# Fitting a minibinder to a helix-turn-helix protein

An exposed nonpolar patch bordered by charged side chains and backbone groups poses a chemical problem: a binder must cover the patch without stranding the polar groups around it. Such a site on a helix-turn-helix protein from Flavobacteriaceae was the target of an 88-residue minibinder.

Target sequence: MTKDKEKLLSRKEVAEFLGVSLVTLHNLKQKKILVPTHKVGRKPLYLYEDLLRQIELSNYKIAA

Starting binder: DEEEEESAKLIIGLFIQILKRVIRKEGLSEEEIKEAEKNEGNPLIAFKLLYKVIESLLKHISEEDPYFRLLKVMRSVVEKFIEQLESQ

Predicted complex (target, then binder):
């Protein structure tokens, strides 16, 4: 079952999940390390699978 | 080099915050993660300490926990950083 993989998360939900502040999450977005990849209307959202993928790729951006 | 060092420190700081979240959720000792925090200025040492913390957590939590996959991804990232830093 992969229902958690399909769940869309708000900025607040991502911050709570990762244990970071909203300011930290904003800084990660500005640095293109972790960005929202979906939206409902004009509300930006994160997909759990994209969250994991972006974190996995973070060393590539730094190393490159 | 300053940009690479800043980026590595950003990832170390992020991972420390995530790991503290998981440690606290599980009610485990923060001693090892605080040691990694003390070494934030030395990326290779910090990443090696993070690797140990991640390995310990992976043995403790369920594979069905949403943090399990996150921790496995973080371990892979830490391994790649260590390999890159040691090859320089």

All structures and effects on binding were computed, not measured, with each outcome reflecting how a structure prediction model judged the interface.

Binder helix 1 lay against target L18, L28, I33, I55 and I62, while helix 4 covered target F17, L52, I55 and E56. This starting binder was the first working design, the one that edits were made on and compared with. Edit positions always refer to the binder.

## The nonpolar patch and the neighbouring backbone

The first design changed F to Y at position 15, I to V at 18 and L to M at 70, and was predicted to bind worse. Binder Y15 still met target I55, V18 added a backbone hydrogen bond with target L18, and M70 extended its reach to target I55. These contacts did not explain the decline, and the edits were dropped.

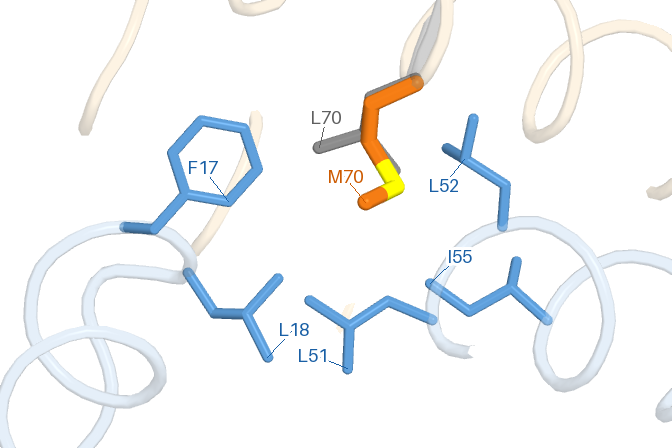
L to M at position 70, with the old side chain gray, the new one orange and target F17, L18, L51, L52 and I55 blue. These views use one predicted model apiece and draw its polar contacts as dashes; a bond that most other predictions lack is treated as absent in the text.

With F to K at position 15, R to M at 21 and F to Y at 81, predicted affinity decreased sharply. Binder K15 traded nonpolar contact with target I55 for a hydrogen bond to target S58. Methionine could not donate arginine's hydrogen bond to the backbone of target E16, while binder Y81 stayed against target N59. Either lost interaction may have mattered.

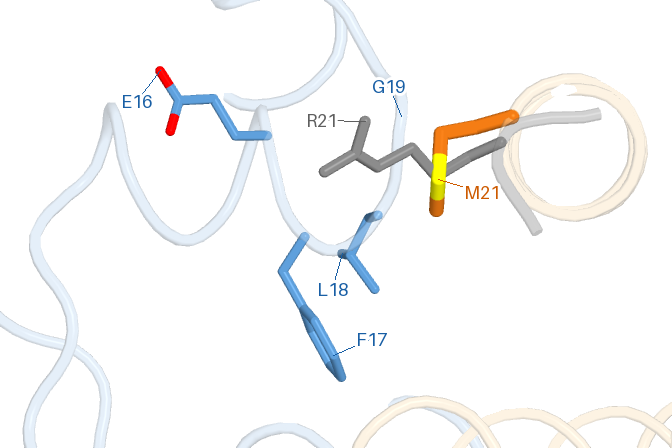
R to M at position 21, beside target E16 through G19.

The next design combined L to Y at position 14, R to V at 21, Y to L at 67 and Q to S at 84. It was predicted to bind far worse and could not be placed reliably on the target. Binder R21 and Y67 had hydrogen-bonded to the backbone of target E16 and F17, respectively, which their nonpolar replacements could not do.

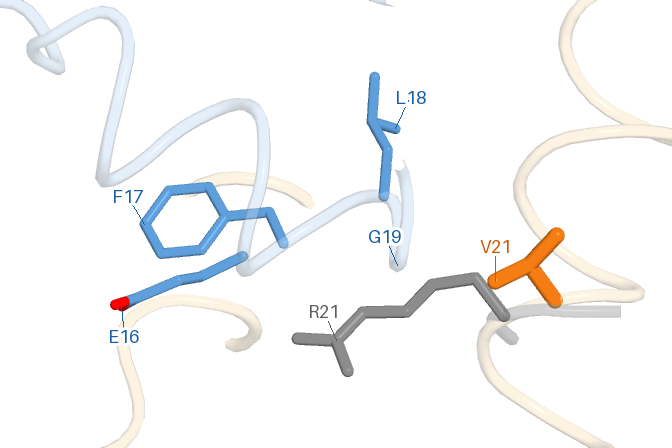
R to V at position 21, with target E16 through G19.

Changing S to F at position 7, I to G at 11, I to Y at 18 and R to Y at 69 greatly decreased predicted affinity and left the binding mode uncertain. Glycine, a poor helix former, removed a side chain that had touched target I62, and tyrosine lacked the charge that had paired binder R69 with target E49.

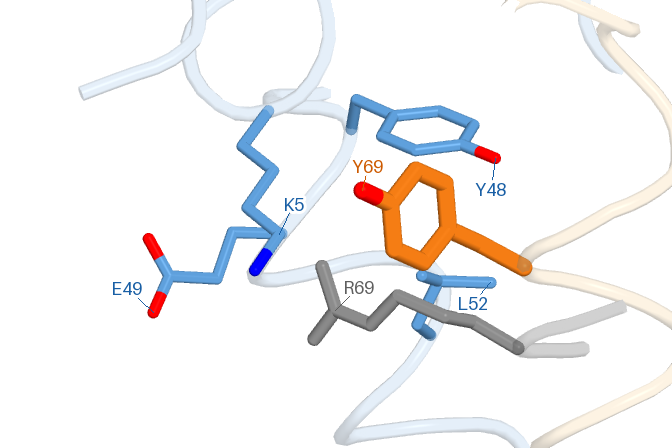
R to Y at position 69, near target K5, Y48, E49 and L52.

A design carrying I to Q at position 18, R to P at 69 and Q to R at 84 was also predicted to bind far worse. No dependable complex emerged. Proline may have disturbed helix 4, and glutamine put a polar amide where isoleucine had met target L18.

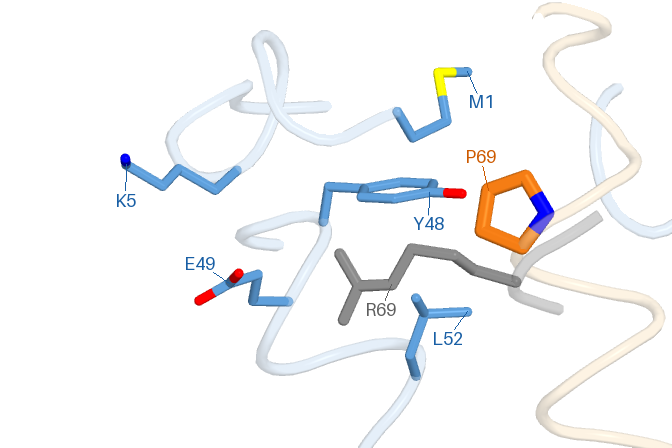
R to P at position 69, near target Y48, E49 and L52.

After E to I at position 6, S to D at 7, I to A at 18 and R to V at 69, predicted affinity decreased steeply, again without a trustworthy placement. The edits removed the binder's salt-bridge partners for target K31 and E49, a plausible cause. The starting binder remained the working design.

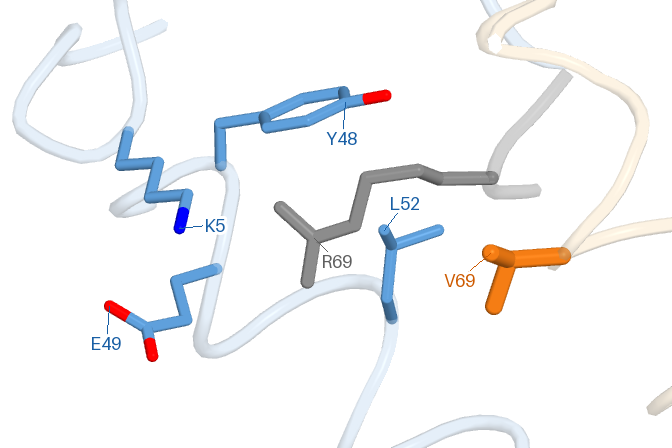
R to V at position 69, alongside target Y48, E49 and L52.

## The target's last helix and the interface rim

Another design introduced E to K at position 4, I to V at 18, P to E at 66 and V to I at 73. Predicted affinity increased, and this became the working design. Where binder E4 had only grazed target A63, K4 lay against target I62 and A64 and hydrogen-bonded to the latter's backbone. Binder I73, one carbon larger than valine, added target L52 to its contacts with target I55 and E56. Binder V18 gained the backbone bond with target L18, whereas E66 largely gave up proline's contacts with target F17 and Y48. Fuller coverage of the target's last helix probably helped, though no edit was tested alone.

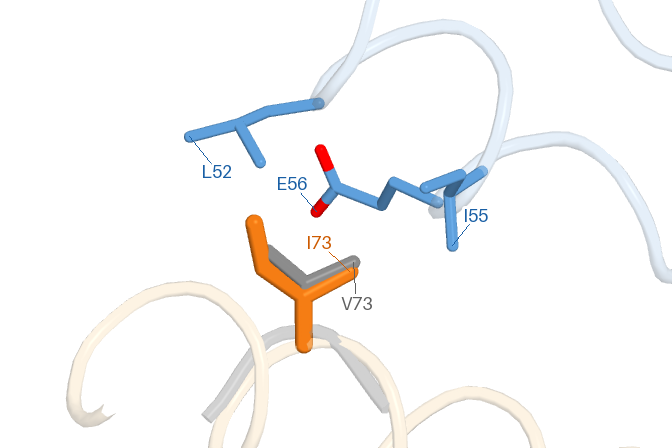
V to I at position 73, with target L52, I55 and E56.

Adding A to M at position 8, R to K at 21 and L to I at 57 gave a design predicted to bind better still, and all three edits were carried forward. Binder K21 kept the bond to the backbone of target E16 but lost contact with target G19. Binder M8 touched target I62 less than alanine had, and position 57 made no consistent contact before or after. The contacts left this gain unexplained.

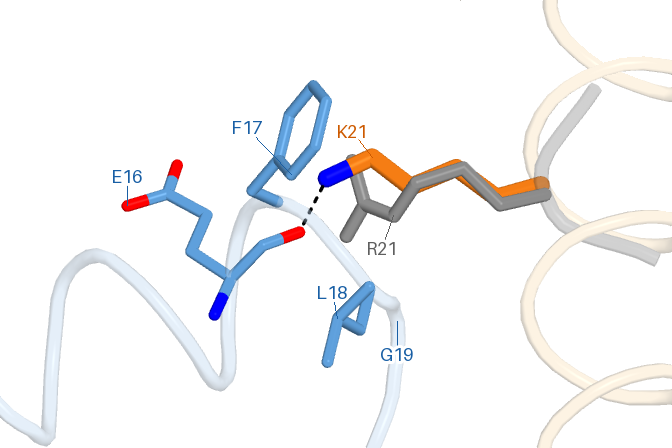
R to K at position 21, beside target E16 through G19.

The combination of V to A at position 18, R to L at 69, I to A at 73 and V to L at 77 was predicted to bind far worse, and its orientation was unresolved. The alanines presumably covered less of target L18, L52 and I55, and leucine offered no charge to target E49.

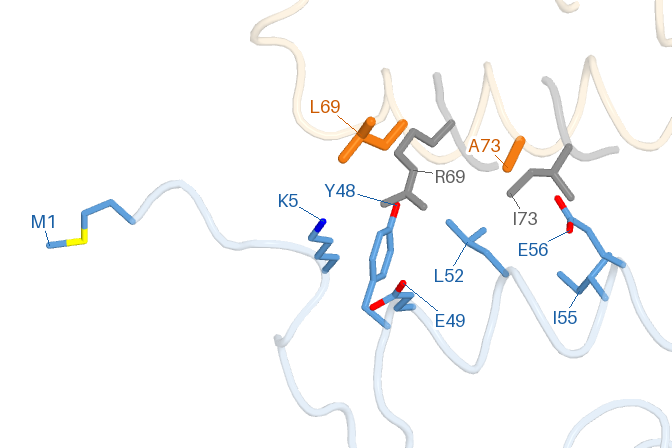
R to L at position 69 and I to A at 73, with target E49, L52, I55 and E56.

Next came I to F at position 11, E to L at 66, L to M at 70 and V to R at 77, with a large decrease in predicted affinity. Binder F11 retained target I33 but lost target S58 and I62, and R77 merely brushed target E56, where valine had rested. Binder L66 gained target F17 and M70 kept leucine's partners, so the visible losses suggested a poorer fit at positions 11 and 77.

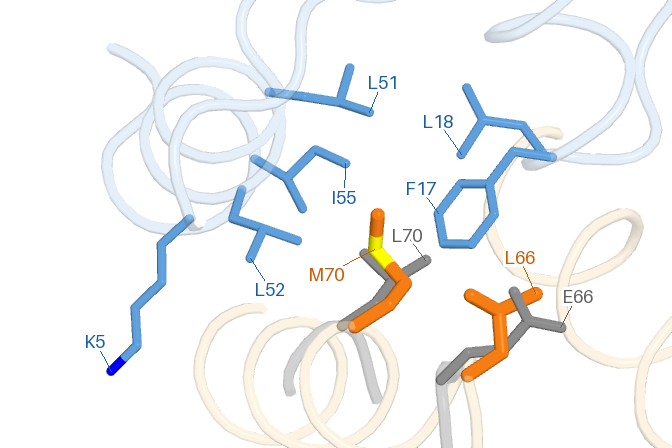
L to M at position 70 and E to L at 66, near target F17, L52 and I55.

A design with K to R at position 21, D to E at 65, Y to F at 67 and R to L at 69 was predicted to bind worse. Binder F67 and L69 preserved nonpolar contact but lost, respectively, the hydroxyl's bond to the backbone of target F17 and the salt bridge to target E49. New hydrogen bonds from binder R21 and Q17 apparently did not compensate.

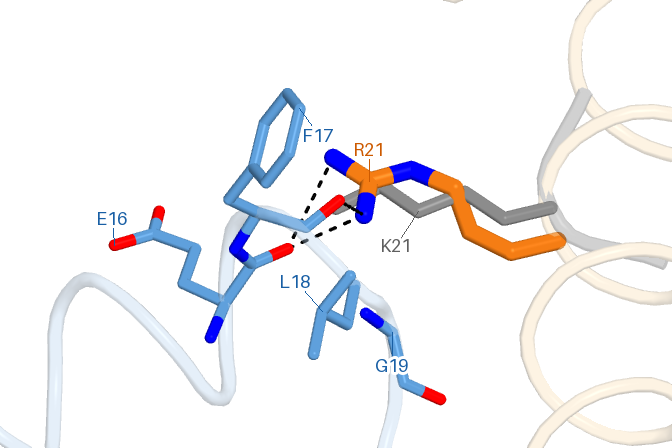
K to R at position 21, with target E16 through G19.

Editing S to E at position 7, V to I at 18, R to L at 69 and I to N at 73 decreased predicted affinity markedly. Binder N73 hydrogen-bonded to the backbone of target L52 but let go of target I55, probably a poor exchange on a nonpolar surface. The salt bridge to target E49 and the backbone bond with target L18 also disappeared.

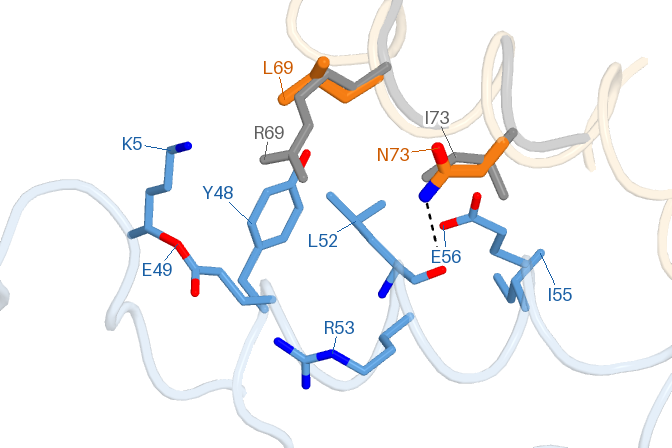
I to N at position 73 and R to L at 69, facing target E49, L52, I55 and E56.

## The contact faces of binder helices 1 and 4

With K to E at position 4, L to F at 14, V to I at 18 and E to P at 66, predicted affinity was essentially unchanged, and the working design stood. The larger ring of binder F14 kept target L18 and L28 and also reached target V20, T24 and I55. However, binder L70 lost target F17 and I55, and the backbone bond at position 18 vanished. Gains and losses may have cancelled.

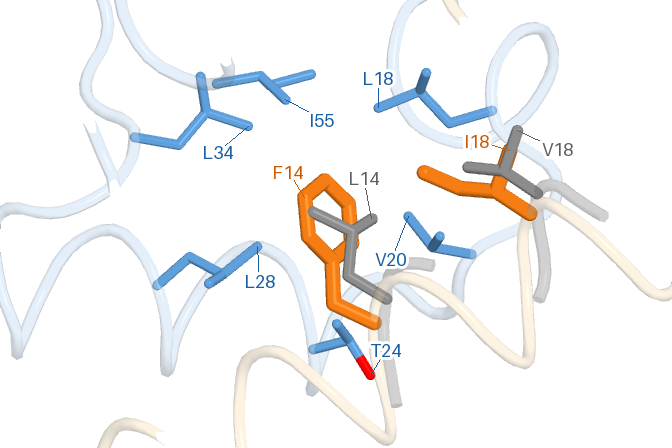
L to F at position 14 and V to I at 18, among target L18, V20, T24, L28 and I55.

The design bearing I to D at position 11, I to D at 73 and Q to L at 84 was predicted to bind far worse and had no credible placement. The isoleucines had covered target I33, I62, L52 and I55. Burying carboxylates there would likely be costly, particularly near the negative charge of target E56.

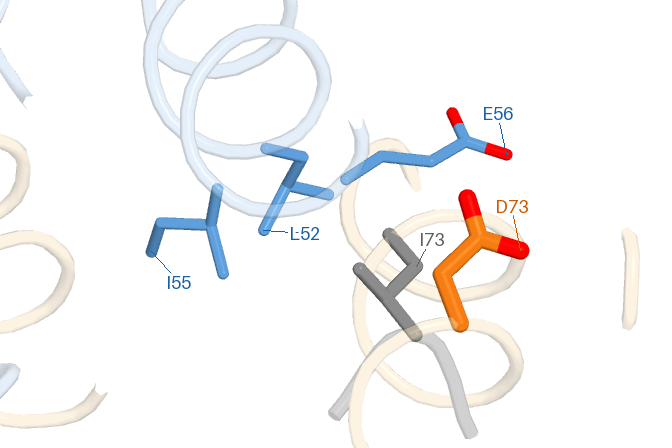
I to D at position 73, overlaid on the working design's pose beside target L52, I55 and E56.

Following L to M at position 10, F to L at 15, Q to N at 17 and K to A at 21, predicted affinity decreased. Binder M10 exchanged target I33 for target L28, and N17 stayed on target V20. Shortening the other side chains seemed more consequential: binder L15 no longer held target I55, and A21 lost the bond to target E16.

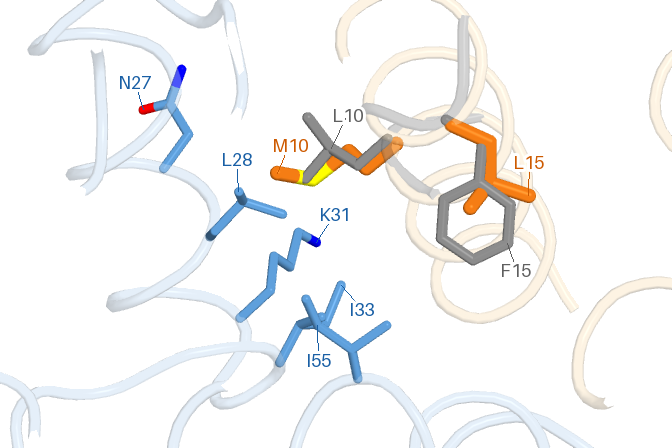
L to M at position 10 and F to L at 15, with target N27, L28, K31, I33 and I55.

Changing S to E at position 7, Q to Y at 17 and K to W at 21 produced a design predicted to bind worse. Each new side chain kept its predecessor's contacts, and the rings added target T24 and G19. Yet binder L10 lost target N27, while L14 lost its contact and V18 its backbone bond with target L18. The bulky rings may have shifted helix 1.

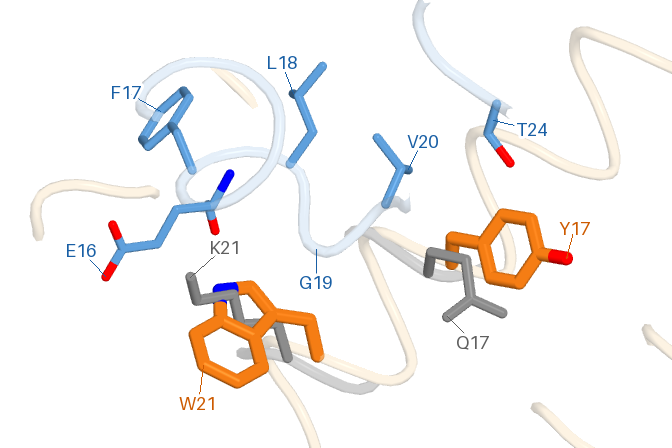
K to W at position 21 and Q to Y at 17, near target E16, G19, V20 and T24.

## The whole interface

The best design overall, predicted to bind better than the start, carried E to K at position 4, A to M at 8, I to V at 18, R to K at 21, L to I at 57, P to E at 66 and V to I at 73.

Final binder: DEEKEESMKLIIGLFIQVLKKVIRKEGLSEEEIKEAEKNEGNPLIAFKLLYKVIESILKHISEEDEYFRLLKIMRSVVEKFIEQLESQ

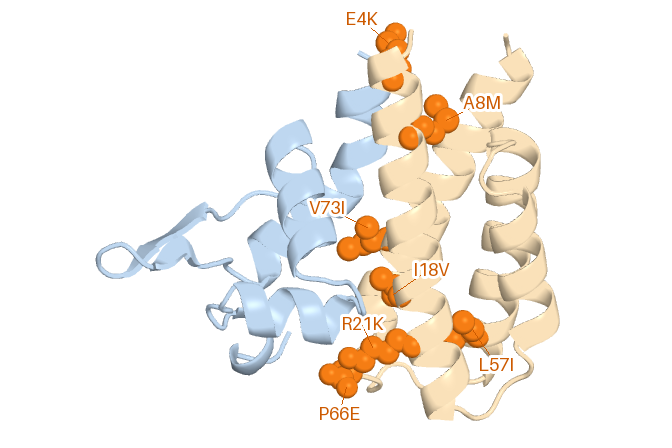
The final complex, with the target pale blue, the binder pale orange and side chains that differ from the start as orange spheres.

The predictions favored a nonpolar centre of medium-sized aliphatic side chains. Binder L10, I11, L14 and V18 covered target L18, L28, I33 and I62, while binder L70, I73 and V77 covered target F17, L52, I55 and E56. Phenylalanine suited position 15 and was tolerated at 14 in one combination. Around this centre, the favored designs paired binder E6 with target K31 and binder R69 with target E49. They also offered hydrogen-bond donors, binder K21 and Y67, to the backbone of target E16 and F17.

Because edits always came in groups, these preferences remained inferences. On that footing, the predictions favored keeping arginine at position 69 and avoiding polar or very small side chains at 11, 18 and 73, proline within helix 4, and added bulk that loosened neighbouring contacts.